# Changing a minibinder against a DUF493 protein

The target is a DUF493 domain-containing protein from Deferribacter.

Target sequence: MKGIDKQKIKDLIDFPVIYTFKIIGVNSDSFILDVEGIFSQKEILSLKWEKSRLNKYISATVIVEISNEDELIAYYEKIKAIKEVKYFL

Starting binder: EINLKKIKKILKEFAEKMSQGSYELVEIKLYLKSNKKERKEVKKFLEKEANKYSSKIFDEKADDIAFKLRSIIDVL

Predicted structure:
């Protein structure tokens, strides 16, 4: 992800923050394991899985505490790198 | 510069175009996190759009768009 403005992030939100990621990808065991692996070193406050109507996609809703803007960006870079990810927020 | 009309357009297009994401979407998410009234209005707009797509019978693309719209609502 090119050019994210750390100062703009700092202007928009105070850290530490309870942050929710939404990660959608192919409904496969490997995608699920990849998502869980990203957060394996973190205390997960909430993790919910939801399948699309035809079971084609699966969505992870992950709530964690994020300590600073560098950590936030690092998680987005890891999520973007997931092989079967379709979109994330 | 982002205003509410532009935010709605960006989020709707993100869902409809099946795009992966961008720094602009992260900025919008963070902005709305700090702006409760605008967040509620955007959620109402997106729910209305999602209901339109999910009401289309036998349309897999419409189902995927509705799912993505509701996924946006869940993180706001």
């Amino acid at each position: 992800m090119k050019g994210i403005d750390k100062q703009k992030i700092k202007d928009l939100i105070d850290f530490p923050v309870i942050y929710t990621f939404k990660i959608i990808g192919v409904n496969s065991d490997s995608f699920i394991l990849d998502v869980e692996g990203i957060f394996s070193q973190k205390e997960i406050l909430s993790l919910k899985w939801e399948k699309s109507r035809l079971n084609k996609y699966i969505s992870a809703t992950v709530i964690v505490e994020i300590s600073n803007e560098d950590e936030l960006i690092a998680y987005y870079e890891k999520i973007k790198a997931i092989k079967e990810v379709k979109y994330f927020l | 510069e982002i205003n509410l009309k532009k935010i709605k357009k960006i989020l709707k297009e993100f869902a409809e175009k099946m795009s992966q994401g961008s720094y602009e979407l992260v900025e919008i998410k963070l902005y709305l996190k700090s702006n409760k009234k605008e967040r509620k209005e955007v959620k109402k707009f997106l729910e209305k759009e999602a209901n339109k797509y999910s009401s289309k019978i036998f349309d897999e693309k419409a189902d995927d768009i509705a799912f993505k719209l509701r996924s946006i609502i869940d993180v706001l």

All structures and binding outcomes here are computed predictions, with no experiment behind them.

## 1. Y23F+I72N

Y23F+I72N gives a poorer predicted binder than the start, which remains the working design. In the binder's second helix, Phe23 lacks the hydroxyl that hydrogen-bonded to target Glu77, and keeps only target Ile4. In the fourth helix, Asn72 trades a hydrophobic contact with target Leu89 for a hydrogen bond to Tyr87. Binder Phe14 also loses its contacts. Either change could be responsible.

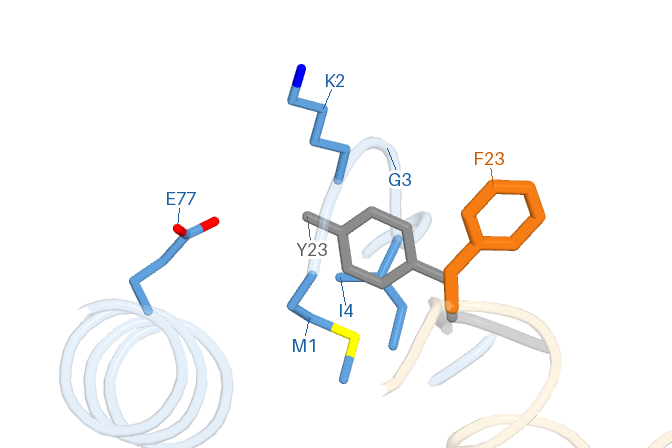
Y23F near target Gly3, Ile4 and Glu77, with the old side chain gray, the new one orange and target residues blue. Only one of the repeated predictions is pictured each time, with dashes for its possible hydrogen bonds; the discussion ignores those that don't recur across predictions.

## 2. S19V+K68L

S19V+K68L is predicted to be tolerated, with no gain, so it is set aside. Loop residue Val19 forms a backbone hydrogen bond with target Tyr87, which Ser19 only grazed. Leu68, in the fourth helix, rests against that ring as lysine did. Binder Gly21 gains a backbone bond to target Lys86 while binder Gln20 loses one to Phe88, perhaps an even trade.

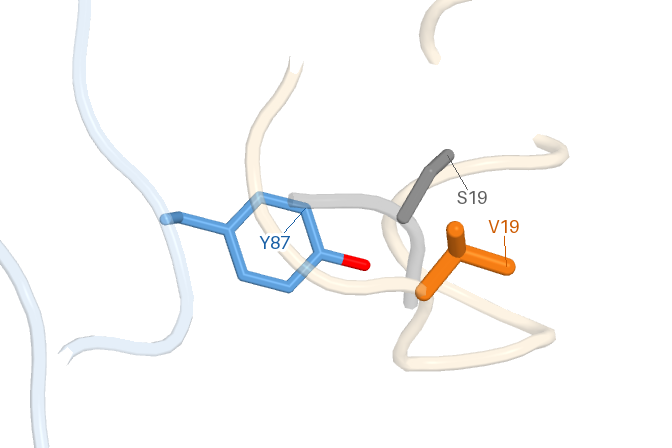
S19V beside target Tyr87.

## 3. Y23W+E27G

Y23W+E27G, both in the second helix, performs about like the start in silico and is not kept. Trp23 gives up the bond to target Glu77 but spreads its larger ring over Met1, Ile4, Ile73 and Tyr76. Gly27 cannot make glutamate's salt bridge to target Lys8. The effects may cancel, or both may be small.

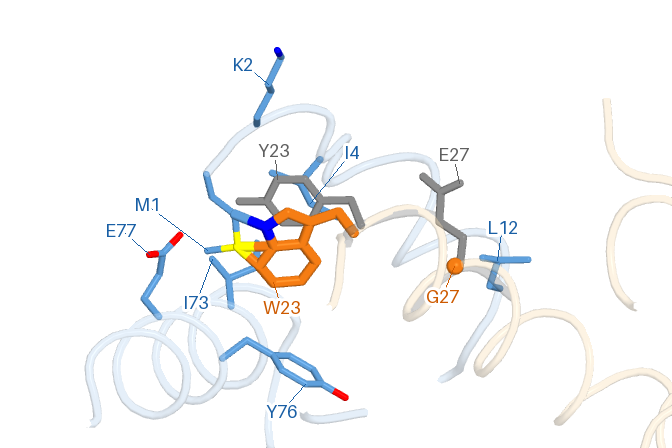
Y23W+E27G with target Met1, Ile4, Leu12, Ile73, Tyr76 and Glu77.

## 4. F14W+S19D+K68S

F14W+S19D+K68S is predicted to be advantageous and becomes the working design. In the first helix, Phe14 lay against target Tyr87 and Leu89, whereas Trp14 only brushes Tyr87. Asp19 stays as peripheral as serine was. Ser68 adds hydrogen bonding to Tyr87, where lysine simply leaned on it.

The binder's loop also shifts: Met18 meets target Tyr57, and Gln20 and Gly21 pair with the backbone of target Lys86, replacing the link to Phe88. A small polar residue at 68 may let the loop settle against this strand, though no change is tested alone.

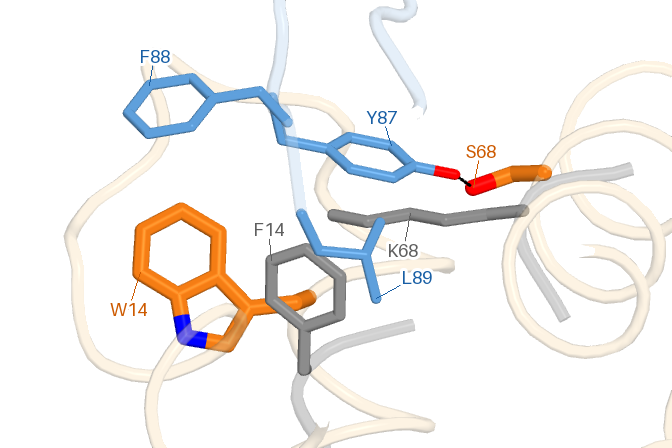
F14W and K68S around target Tyr87, Phe88 and Leu89.

## 5. F67W

F67W outperforms the working design in silico and is carried forward. Phe67, in the fourth helix, already lay across target strand and loop residues Glu50 to Ser52 and Tyr57 to Ser59. Tryptophan covers much the same patch, exchanges Glu50 for Ile24, and hydrogen-bonds to the backbone of Lys51. This lone change probably helps because indole offers both a broader face and an NH donor that phenylalanine lacks.

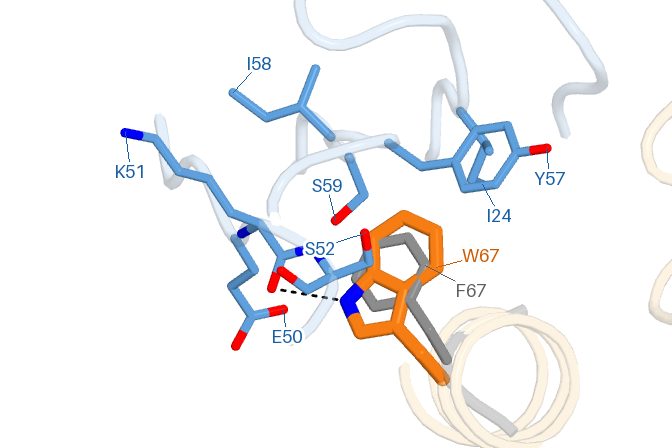
F67W among target Ile24, Lys51, Ser52, Tyr57, Ile58 and Ser59.

## 6. W14Q+S71N

With W14Q+S71N the binder is more likely to bind, by the model, and this becomes the working design. Gln14 settles against target Tyr87, which tryptophan hardly reached. In the fourth helix, Ser71 touched only target Ile24. Asn71 keeps that contact and hydrogen-bonds to target Lys22 and Ser59. Its longer amide, both donor and acceptor, seems suited to these polar neighbors, but the two changes share the credit.

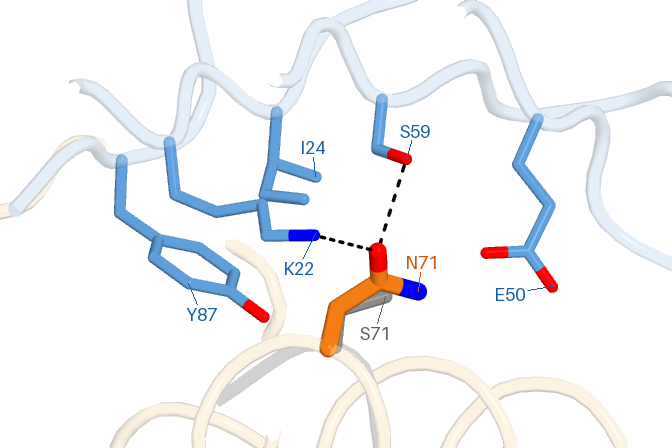
S71N with target Lys22, Ile24 and Ser59.

## 7. G21M+K29N

G21M+K29N is predicted to bind worse and is dropped. The loop's Gly21 made a backbone bond to target Lys86 that Met21 loses, possibly because the turn needs glycine's flexibility. In the second helix, Lys29 hydrogen-bonded to target Tyr19 and the backbones of Thr20 and Leu89. The shorter Asn29 merely touches Leu89. Either loss could explain the decline.

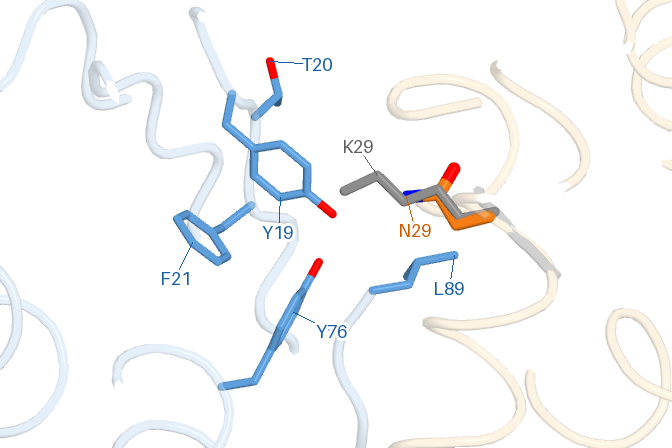
K29N near target Tyr19, Thr20 and Leu89.

## 8. Y23S

Y23S leaves predicted binding about level, and the working design stands. Tyr23 lies against target Gly3, Ile4, Tyr76, Lys80 and Phe88, while serine only skims the target's N-terminus. Losing so much contact without penalty suggests that the ring contributes little.

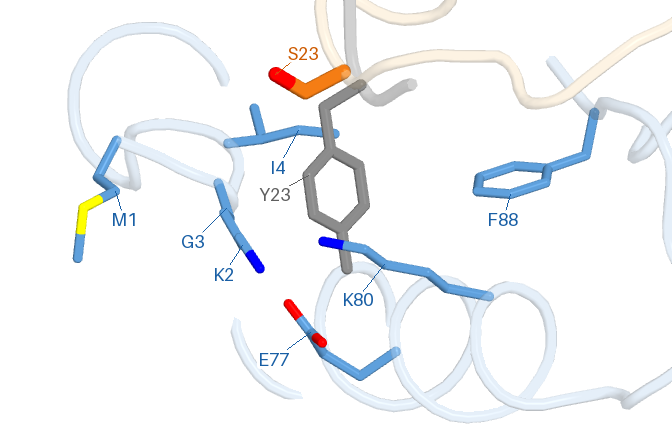
Y23S with target Gly3, Ile4, Lys80 and Phe88.

## 9. Y23V

Y23V is neither a better nor a poorer predicted binder, so tyrosine stays. Valine's short hydrophobic branches meet target Met1 and Ile4 but miss the ring's other partners. Side-chain size seems to matter little here.

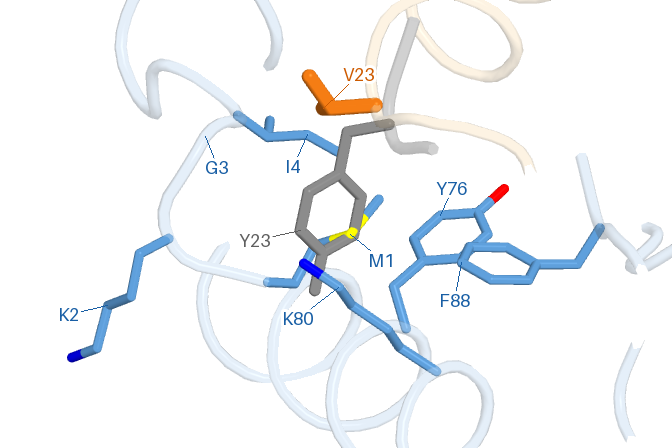
Y23V near target Met1, Ile4, Tyr76 and Phe88.

## 10. E27D

The model finds E27D neutral, and it is not adopted. Glu27 only grazes target Gly3 and Ile4 in the working design, and the shorter Asp27 only grazes Lys8. With the charge preserved and little contact at stake, a flat result makes sense.

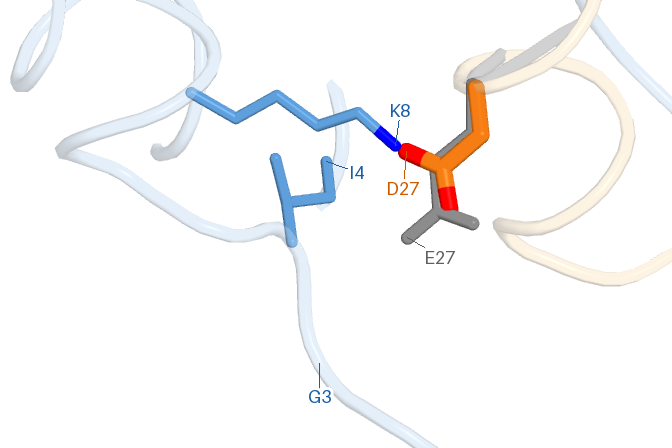
E27D near target Gly3, Ile4 and Lys8.

## 11. M18I+Y23S

M18I+Y23S makes no clear difference in silico and is set aside. In the loop, branched Ile18 keeps methionine's contacts with target Tyr57 and Lys86 but loses Tyr87. Ser23 has no lasting contact at all, which again suggests the tyrosine is dispensable.

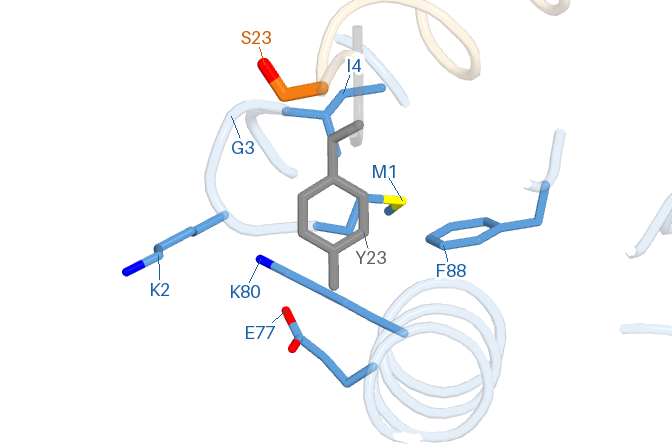
Y23S with target Met1, Gly3, Ile4, Lys80 and Phe88.

## 12. S34A+D63Y

S34A+D63Y is predicted to be tolerated but no better, leaving the working design unchanged. Position 34, in the second helix, scarcely reaches target Leu12 as serine or alanine. In the fourth helix, Tyr63 replaces aspartate's salt bridge to target Arg53 with a hydrogen bond and stays against that side chain. A negative charge appears optional here.

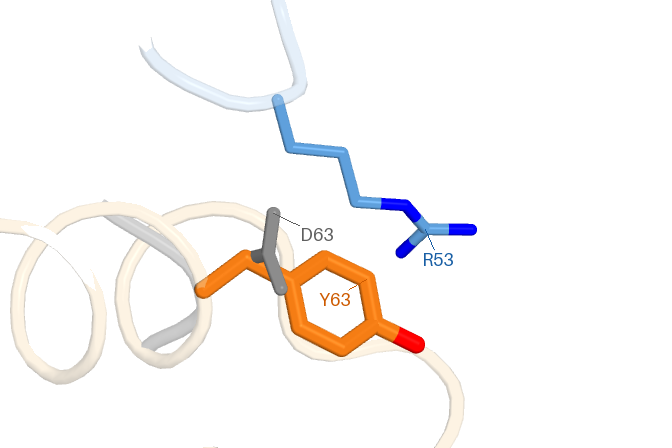
D63Y beside target Arg53.

## 13. L25W+S68H

L25W+S68H is predicted to be severely damaging and is rejected. In the second helix, Trp25 keeps leucine's contact with target Tyr87 and adds Leu89. His68 still hydrogen-bonds to Tyr87 and reaches target Tyr57, but loses serine's backbone bond, while binder Met18 leaves Tyr87. These contacts hardly explain so large a fall. Two new rings may crowd the space around Tyr87.

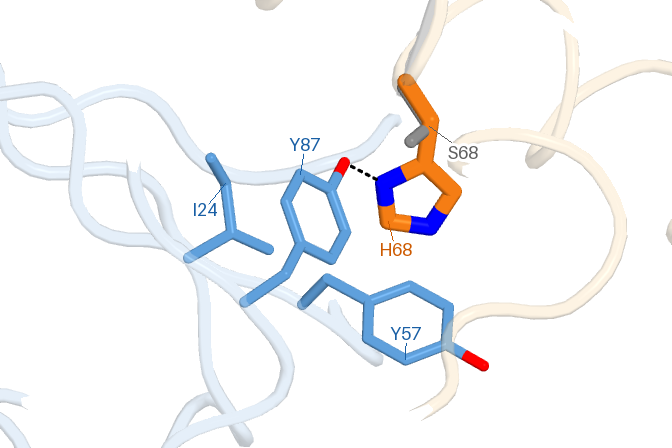
S68H with target Ile24, Tyr57 and Tyr87.

## 14. Q14R+D19E+N71K

Q14R+D19E+N71K is about as likely to bind as the working design, by the model, and is not kept. Arg14 largely withdraws from target Tyr87, and Glu19 remains marginal. Lys71 loses asparagine's hydrogen bonds and sits near the like-charged target Lys22, but forms a salt bridge with Glu50. That attraction may offset the losses.

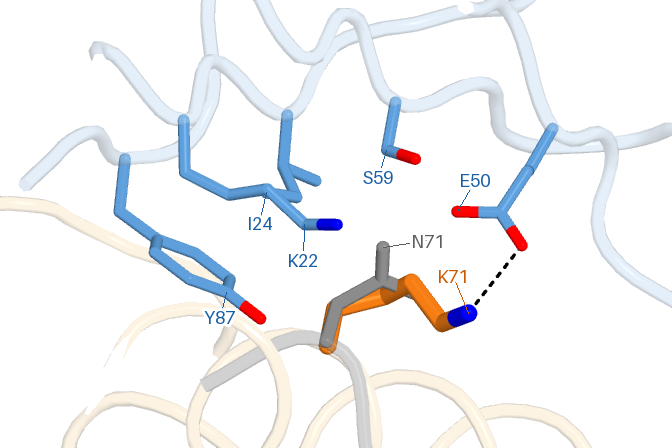
N71K among target Lys22, Ile24, Glu50 and Ser59.

## 15. Q14F+M18R+K29S

Q14F+M18R+K29S underperforms by a wide margin in silico and is discarded. Phe14 makes little of glutamine's contact with target Tyr87. Arg18 keeps target Tyr57 and Tyr87 but loses Lys86, whose charge it may repel. Ser29 touches target Leu89 yet makes none of lysine's hydrogen bonds. The parallel with design 7 points to Lys29, though other changes accompany its loss both times.

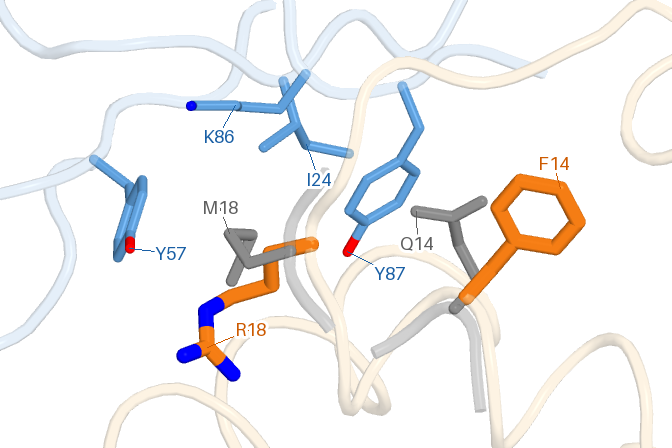
M18R and Q14F around target Tyr57, Lys86 and Tyr87.

## 16. Y23F+E60A

Y23F+E60A is predicted to bind about as well as the working design, which stays. Phe23 retains tyrosine's contacts and adds target Glu77. In the fourth helix, Ala60 all but loses glutamate's contact with target Leu54. Tolerance of Phe23 here casts suspicion on I72N in design 1, although the surrounding binder differs.

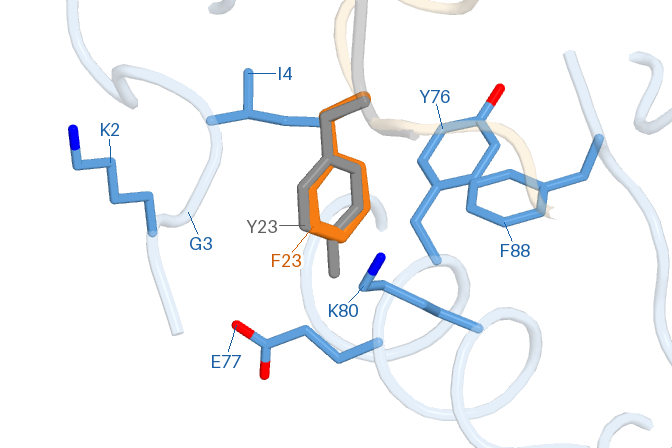
Y23F with target Gly3, Ile4, Tyr76, Glu77, Lys80 and Phe88.

## What this target wants

The best is design 6, which carries F14Q+S19D+F67W+K68S+S71N. It is a far better predicted binder than the start, and its modelled interface is confident.

Final binder: EINLKKIKKILKEQAEKMDQGSYELVEIKLYLKSNKKERKEVKKFLEKEANKYSSKIFDEKADDIAWSLRNIIDVL

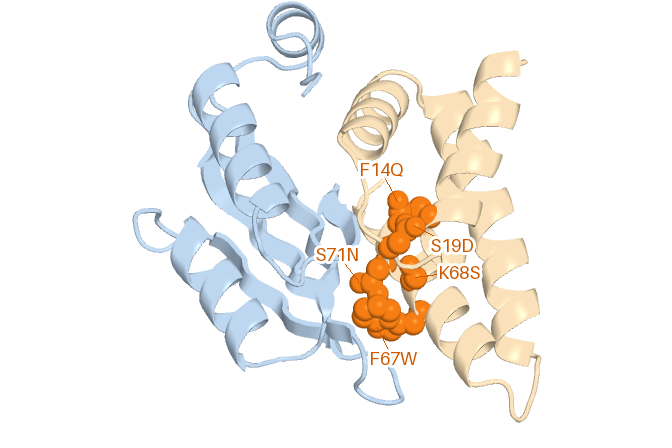
The final complex, with the target pale blue, the binder pale orange and side chains that differ from the start as orange spheres.

The predictions favor a fourth helix anchored on the target's strands. The clearest evidence is for tryptophan at binder position 67, covering the patch around target Ile24 and Tyr57 while bonding to the Lys51 backbone. With less certainty, they favor small, polar Ser68 at target Tyr87, and Asn71 bridging target Lys22 and Ser59, where lysine is also tolerated. Binder Asp74 pairs with target Lys22, and Ile72 and Val75 supply hydrophobic contact with Tyr87 and Leu89, respectively.

Elsewhere, they favor keeping the long donor Lys29 for target Tyr19, Thr20 and Leu89, Gly21 for backbone pairing with target Lys86, and a hydrophobic residue at 18. Binder positions 19, 23, 27, 34, 60 and 63 appear forgiving.

The model disfavors designs that shorten Lys29, put rings at both 25 and 68, or make 72 polar. Each warning comes from combined changes, so the individual culprits remain uncertain.